# Design review: a minibinder against an Imm1 family immunity protein

The target was an Imm1 family immunity protein from Allokutzneria, possibly a single domain of it. Its binding site lay across several strands and their neighbouring loops, mixing aromatic and aliphatic side chains with many acidic ones.

Target sequence: MTIAHVWYDVKQPGADVRDAAGLEALLRHYATSGEPIVLSVFRECDVEGDQIPEIEMLVGVGRDPRLALIQCGDDGGLWFTLSADTDREGEVFYDYMHNAHYYPSNAEVLLEEVLAAVHEFAVTGKRPDSVAWQAVMR

Starting binder, 66 residues: RLSEERKRELLDQFSPDQLENAMAYAAHVLGRGGAVDPEAAAEDPAKRRKLLLKVVGRVYERFFLQ

The binder met this site mainly through helix 2, helix 4 and the loops following them. No affinity was measured, and all the structures and binding outcomes described here are predictions. Each mutant was made from the running best and compared with it.

## Position 62 and the region around helix 2

Asparagine in place of Arg62, in binder helix 4, was predicted to improve binding greatly. The arginine had formed a salt bridge with target Glu56 and rested against target Leu58. Asparagine exchanged the salt bridge for a hydrogen bond, kept the leucine contact and also touched target Tyr96. Elsewhere, binder Tyr25 reached target Trp7, binder Glu61 gained a backbone hydrogen bond to target Gln71, and binder Phe63 traded target Asn99 for Val10. A smaller, neutral side chain may have let both helices settle more favorably. This mutant became the running best.

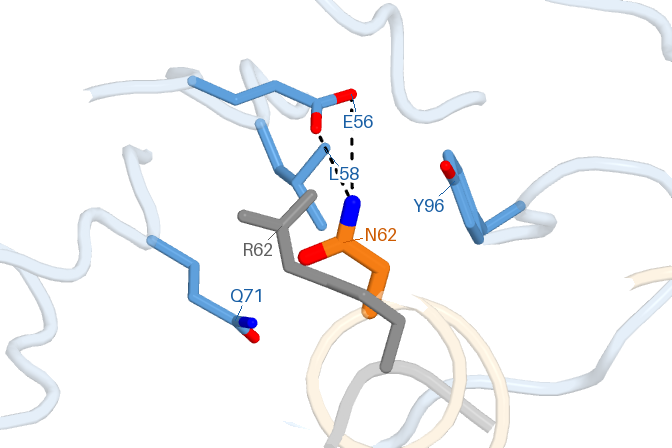
Asparagine (orange) in place of binder Arg62 (gray), with target Glu56, Leu58, Gln71 and Tyr96 in blue. Each close-up shows one of several predicted models, with close polar atoms joined by dashes; a bond that most other predictions lack is treated as absent in the text.

Isoleucine in place of Val36, in the loop after binder helix 2, was predicted to be neutral. Both side chains lay against target Asp50, so the extra carbon found no new partner. Valine stayed.

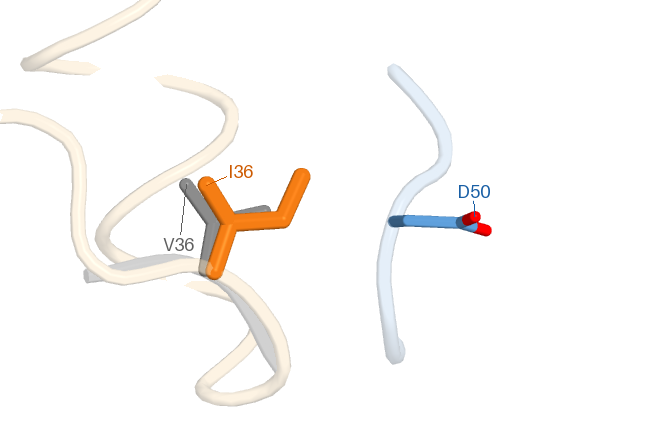
Isoleucine in place of binder Val36, beside target Asp50.

With glutamine in place of Arg32, near the end of binder helix 2, computed binding went down. Arginine had formed salt bridges with target Asp16 and Glu44, hydrogen-bonded to target His5 and leaned on target Phe42. Glutamine only grazed target His5 and Val47, and the backbone hydrogen bond between binder Gly33 and target Gly49 disappeared. The shorter side chain probably covered too little of this patch, and it was not kept.

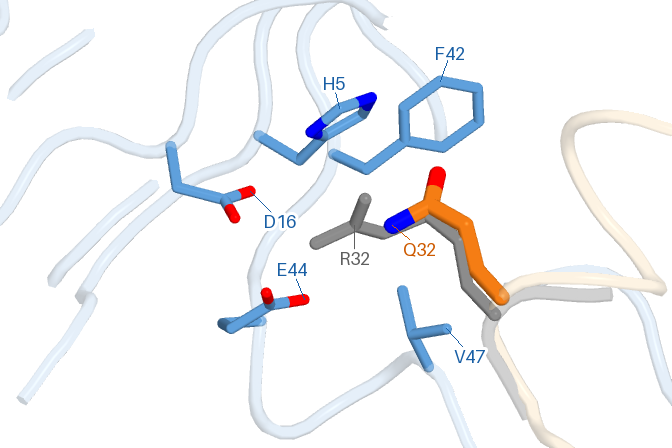
Glutamine in place of binder Arg32, with target His5, Asp16, Phe42, Glu44 and Val47.

## The two helices and the binder's tail

Leucine in place of Tyr25 in binder helix 2, together with tryptophan in place of Lys54 in helix 4, was predicted to impair binding severely. The mutant could not be placed reliably on the target and was dropped. In the running best, the tyrosine had touched target Trp7 and hydrogen-bonded to target Glu56, while the lysine had paired with target Asp50. Leucine lacks the hydroxyl and tryptophan the charge, so either loss could have mattered.

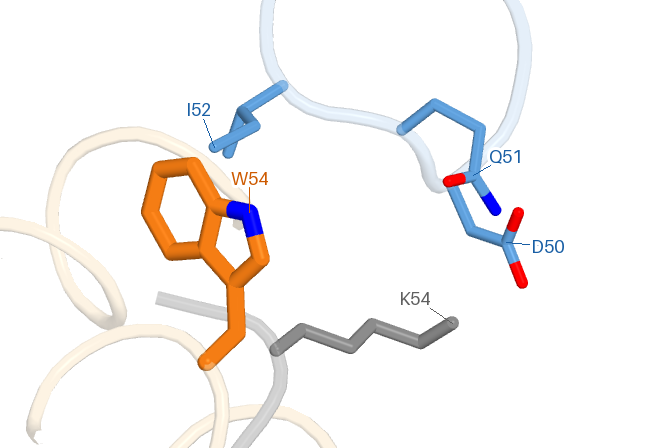
Tryptophan in place of binder Lys54, with the mutant superimposed on the earlier design's pose, near target Asp50, Gln51 and Ile52.

A mutant with leucine in place of Gly33, ending binder helix 2, and threonine in place of Phe63, in helix 4, was inferior by the score. Leucine touched target Val47 but lost glycine's backbone hydrogen bond to target Gly49. The phenylalanine had spanned target Val10, Tyr96 and Met97, of which the small threonine reached only Tyr96. Both changes plausibly loosened the fit, though their shares could not be separated, and neither was retained.

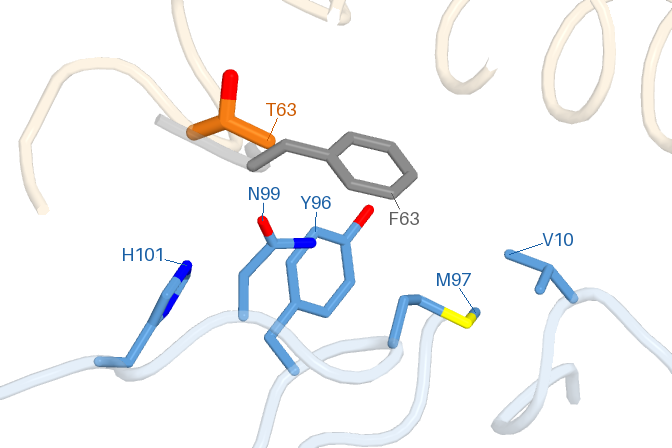
Threonine in place of binder Phe63, with target Val10, Tyr96, Met97, Asn99 and His101.

Isoleucine in place of Arg58, in binder helix 4, was predicted to be strongly deleterious. Arginine had lain along target Ile52, donated hydrogen bonds to the backbone of target Pro53 and Glu54, and formed a salt bridge with target Glu56. Isoleucine preserved only the nonpolar contact with Ile52, and helix 2 lost contacts too. This suggested that the arginine's polar tip helped seat the binder against the target's acidic loop. Arg58 remained.

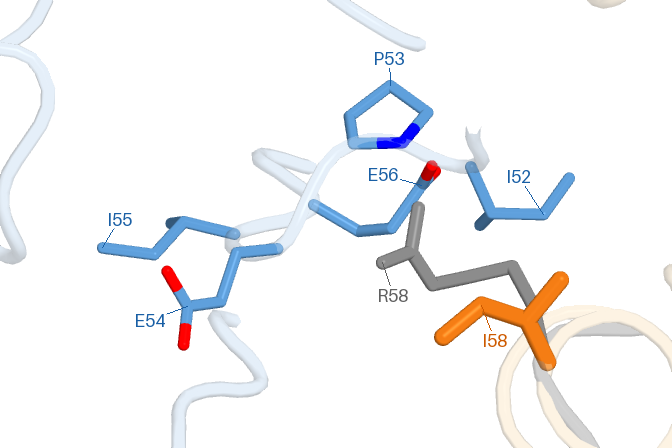
Isoleucine in place of binder Arg58, with target Ile52, Pro53, Glu54 and Glu56.

Methionine in place of Gln66, the binder's C-terminal residue, left computed binding about level. It lay against target Phe80, His101 and Tyr103 as glutamine had, but without the hydrogen bond to target Gln71. That bond appeared dispensable, perhaps because methionine suits aromatic surroundings. The running best did not change.

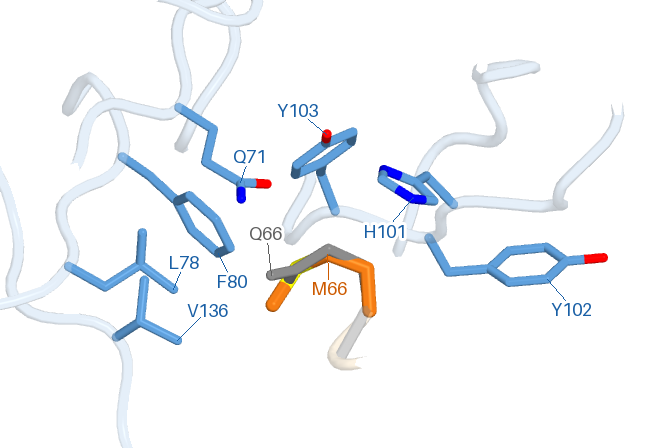
Methionine in place of binder Gln66, with target Gln71, Phe80, His101 and Tyr103.

Lysine in place of Arg32 and leucine in place of Arg58, one in each of the binder's contacting helices, sent computed binding sharply down. No dependable model of the complex emerged, and the pair was discarded. Lysine kept the positive charge facing target Asp16 and Glu44 but had less reach, while leucine could not reproduce the polar bonds to target Pro53, Glu54 and Glu56. The earlier isoleucine result made position 58 a likely contributor, but the effect of lysine alone remained unknown.

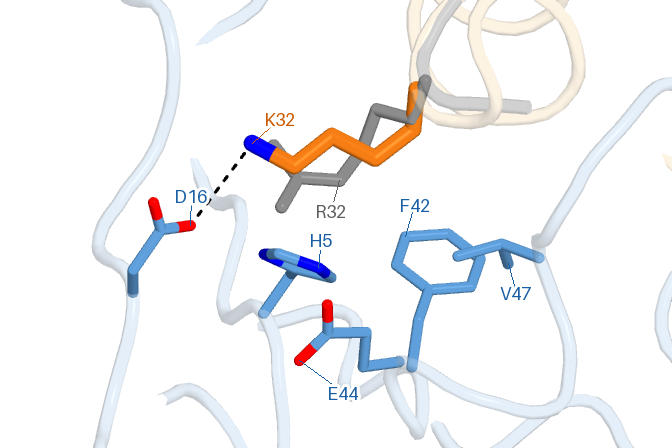
Lysine in place of binder Arg32, with target His5, Asp16, Phe42 and Glu44.

At the binder's C-terminal end, isoleucine in place of Phe64 with phenylalanine in place of Gln66 was predicted to be neutral. Phe64 had only brushed target Asn99, and isoleucine found no lasting partner. The new ring at position 66 kept the contact with target Phe80 and lay against target Gln71, Leu78 and Val136, giving up target His101 and Tyr103. The tail seemed to have exchanged one adequate resting place for another, and neither replacement was adopted.

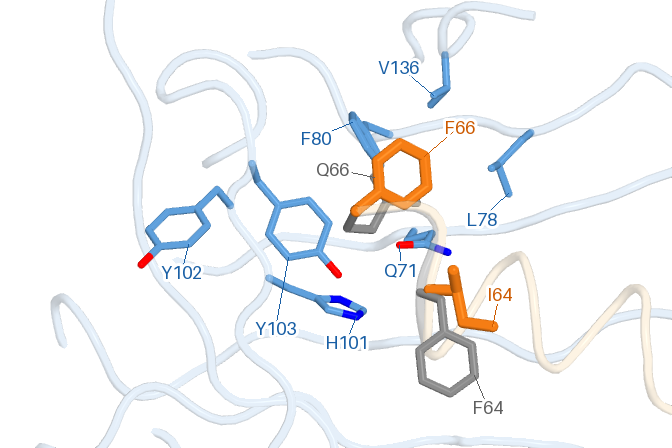
Phenylalanine in place of binder Gln66 and isoleucine in place of binder Phe64, with target Gln71, Leu78, Phe80 and Val136.

Histidine in place of binder Arg58 was predicted to impair binding. It still touched target Ile52 and hydrogen-bonded to target Glu56, which may explain why it cost less than isoleucine had. Shorter than arginine and mostly uncharged, however, it made neither the salt bridge nor the bonds to the backbone of target Pro53 and Glu54. Arginine was kept.

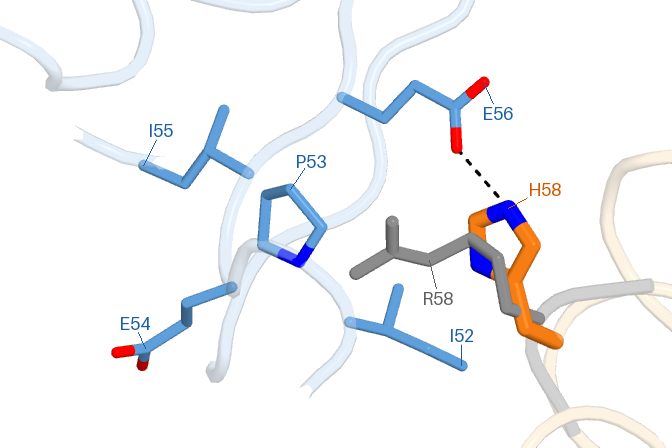
Histidine in place of binder Arg58, with target Ile52, Pro53, Glu54 and Glu56.

With glutamine in place of binder Asn62, computed binding was essentially unchanged. The longer amide kept the hydrogen bond to target Glu56 and added one to target Tyr96, while binder Glu61 lost its backbone bond to target Gln71. Either neutral amide apparently suited this position, and asparagine was carried forward.

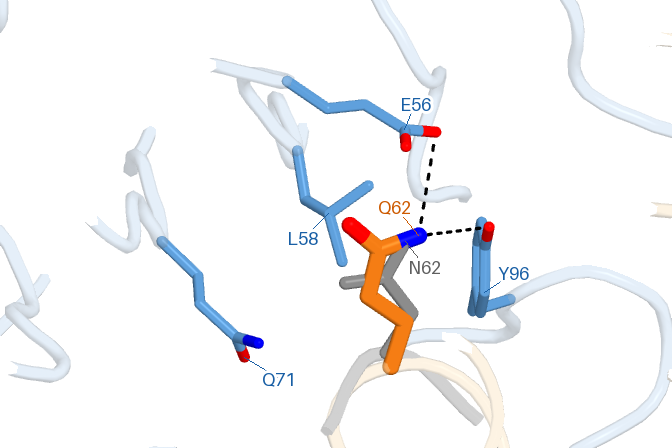
Glutamine in place of binder Asn62, with target Glu56, Leu58, Gln71 and Tyr96.

Leucine in place of both Arg58 and Gln66 of the binder was predicted to be highly deleterious. The mutant had no trustworthy bound structure from which to read contacts, and it was set aside. Since position 66 had tolerated other nonpolar residues, the likelier cause was the loss of the arginine's bonds to target Glu56 and the nearby backbone.

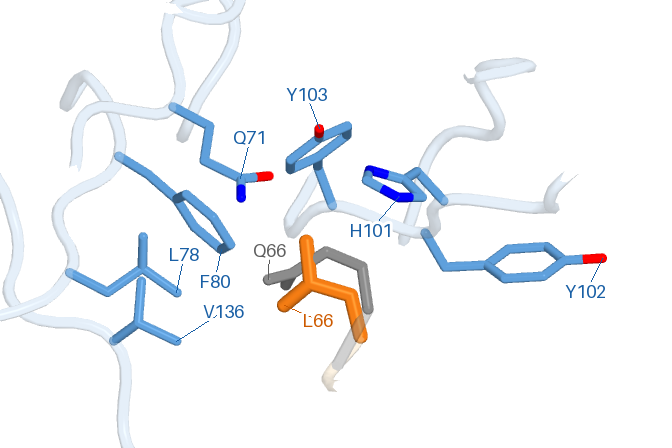
Leucine in place of binder Gln66, with target Gln71, Phe80, His101 and Tyr103.

Tyrosine in place of binder Arg32 came out about equal by the score. The salt bridges were gone, but the ring lay against target His5, Asp16, Glu44 and Val47, and the residue hydrogen-bonded to that aspartate. Taken with the glutamine result, this suggested that covering the patch with a large, hydrogen-bonding side chain mattered more than charge itself. The running best kept its arginine.

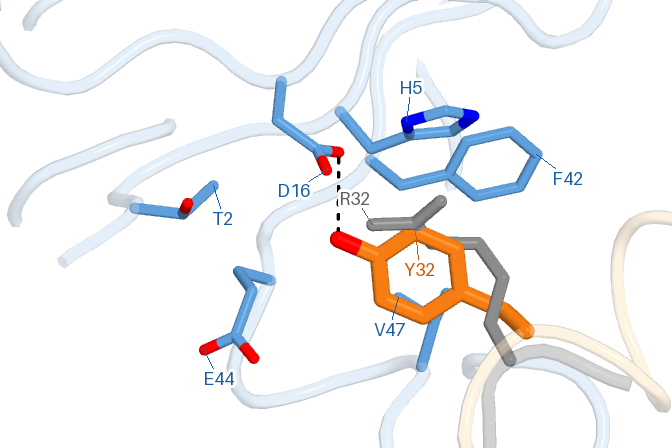
Tyrosine in place of binder Arg32, with target His5, Asp16, Glu44 and Val47.

With valine in place of Leu30 in binder helix 2 and tyrosine in place of Asn62 in helix 4, computed binding fell. Leucine had stretched along target Asp50, Gln51 and Ile52, whereas valine reached only Asp50. Tyrosine preserved asparagine's contacts, but the adjacent binder Glu61 and Phe63 lost their backbone hydrogen bonds to target Gln71 and His101, respectively. Thinner coverage of the loop, crowding by the ring, or both could have been responsible. Neither replacement was kept.

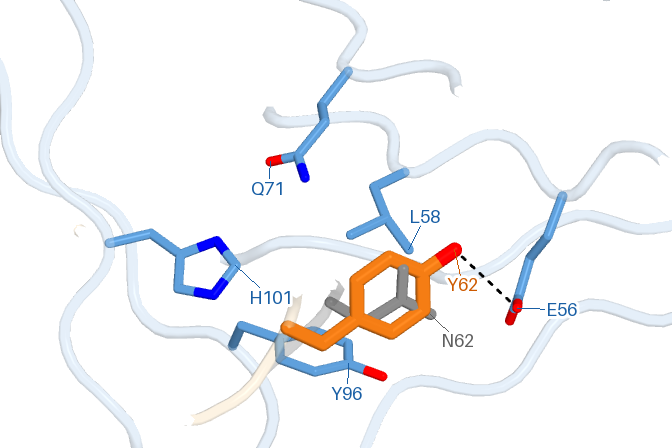
Tyrosine in place of binder Asn62, with target Glu56, Leu58, Gln71, Tyr96 and His101.

## The binder's termini and the face of helix 2

Tyrosine in place of Leu2, in the binder's N-terminal loop, combined with glutamine in place of Asn21 in helix 2, was predicted to be beneficial. Leucine had made no consistent contact, and tyrosine merely skimmed target Arg138. Asparagine had hardly reached target Val10 and Asn99, whereas glutamine, one carbon longer, hydrogen-bonded to the latter. Binder Phe64 also settled against target Asn99, although binder Asn62 lost its contact with target Tyr96. The new hydrogen bond offered a plausible explanation, but neither replacement was tested alone. Both entered the running best.

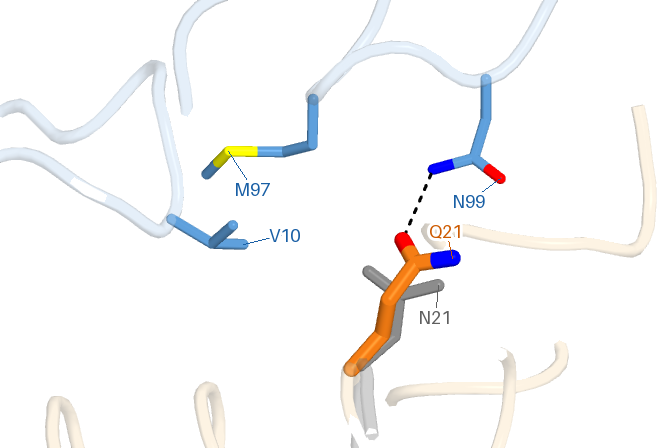
Glutamine in place of binder Asn21, with target Val10, Met97 and Asn99.

Phenylalanine in place of Val29, in binder helix 2, was predicted to impair binding greatly. Valine had nestled among target Phe42, Ile52 and Pro53. The ring met target Trp7 and Phe42 but no longer touched Ile52 or Pro53 in the target's loop, and binder Gly33 lost its backbone bond to target Gly49. It was probably too bulky for the space between helix and loop, and valine stayed.

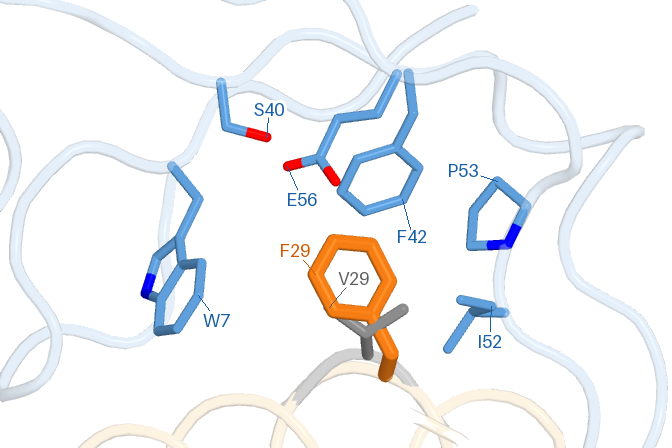
Phenylalanine in place of binder Val29, with target Trp7, Phe42, Ile52 and Pro53.

The binder with asparagine in place of Val29 and glutamine in place of Glu61, in helix 4, was far inferior by the score. Its position on the target could not be modelled with confidence, and it was dropped. Asparagine would have brought a polar amide into valine's hydrophobic niche, while glutamine removed the charge that had paired with target Arg138. Either change might have accounted for the result.

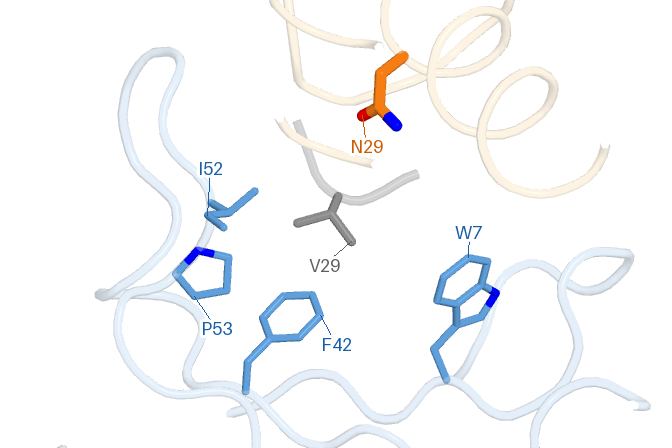
Asparagine in place of binder Val29, with the mutant overlaid on the earlier design's pose, near target Trp7, Phe42, Ile52 and Pro53.

Methionine in place of Phe63 in binder helix 4, with tyrosine in place of Leu65 in the tail, was predicted to be deleterious. Tyrosine rested on target Arg138 as leucine had. Methionine kept target Tyr96 but lost target Val10 and Met97, along with the backbone bond to target His101, and binder Asn62 no longer hydrogen-bonded to target Glu56. The resemblance to the threonine mutant pointed to a need for the ring at position 63, although each came with a second replacement. The pair was not retained.

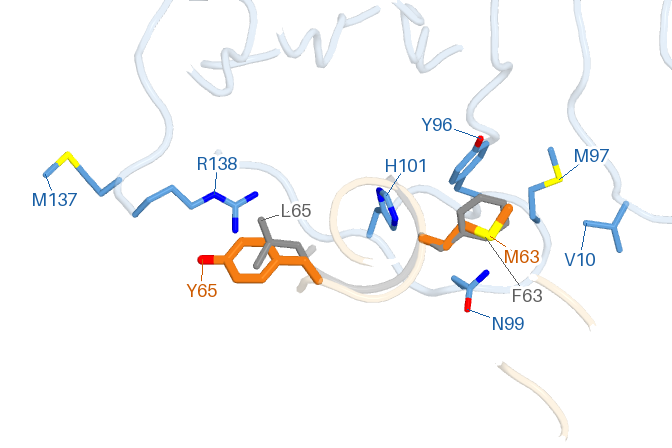
Methionine in place of binder Phe63 and tyrosine in place of binder Leu65, with target Val10, Tyr96, Met97, His101 and Arg138.

## The interface as a whole

The overall best design carried tyrosine in place of Leu2, glutamine in place of Asn21 and asparagine in place of Arg62. Its predicted binding was far better than that of the starting binder, and its interface was modelled with confidence.

Final binder: RYSEERKRELLDQFSPDQLEQAMAYAAHVLGRGGAVDPEAAAEDPAKRRKLLLKVVGRVYENFFLQ

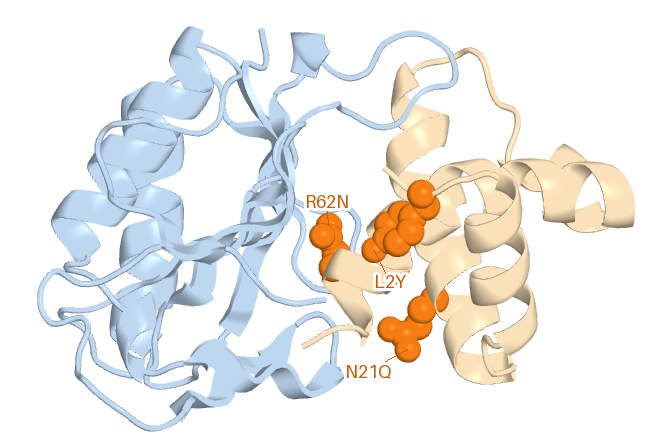
The final complex, with the target in pale blue, the binder in pale orange and the side chains that differ from the start as orange spheres.

In binder helix 4, the predictions favored arginine at position 58, where it engaged both target Glu56 and the adjacent loop backbone. At position 62 they preferred a neutral amide, even at the cost of a salt bridge to the same glutamate. In helix 2, they favored a compact hydrophobic residue at position 29, against target Phe42, Ile52 and Pro53, and a large hydrogen-bonding one, arginine or tyrosine, at position 32.

On the weaker evidence of paired replacements, the predictions also favored binder Gln21 together with Tyr2, and the retention of binder Tyr25, Leu30, Gly33, Lys54, Glu61 and Phe63. Positions 36, 64 and 66 accepted some changes without predicted gain. The changes to avoid, by these predictions, were a shorter or nonpolar residue at 58, an aromatic ring at 29, and a side chain at 32 too small to cover its patch.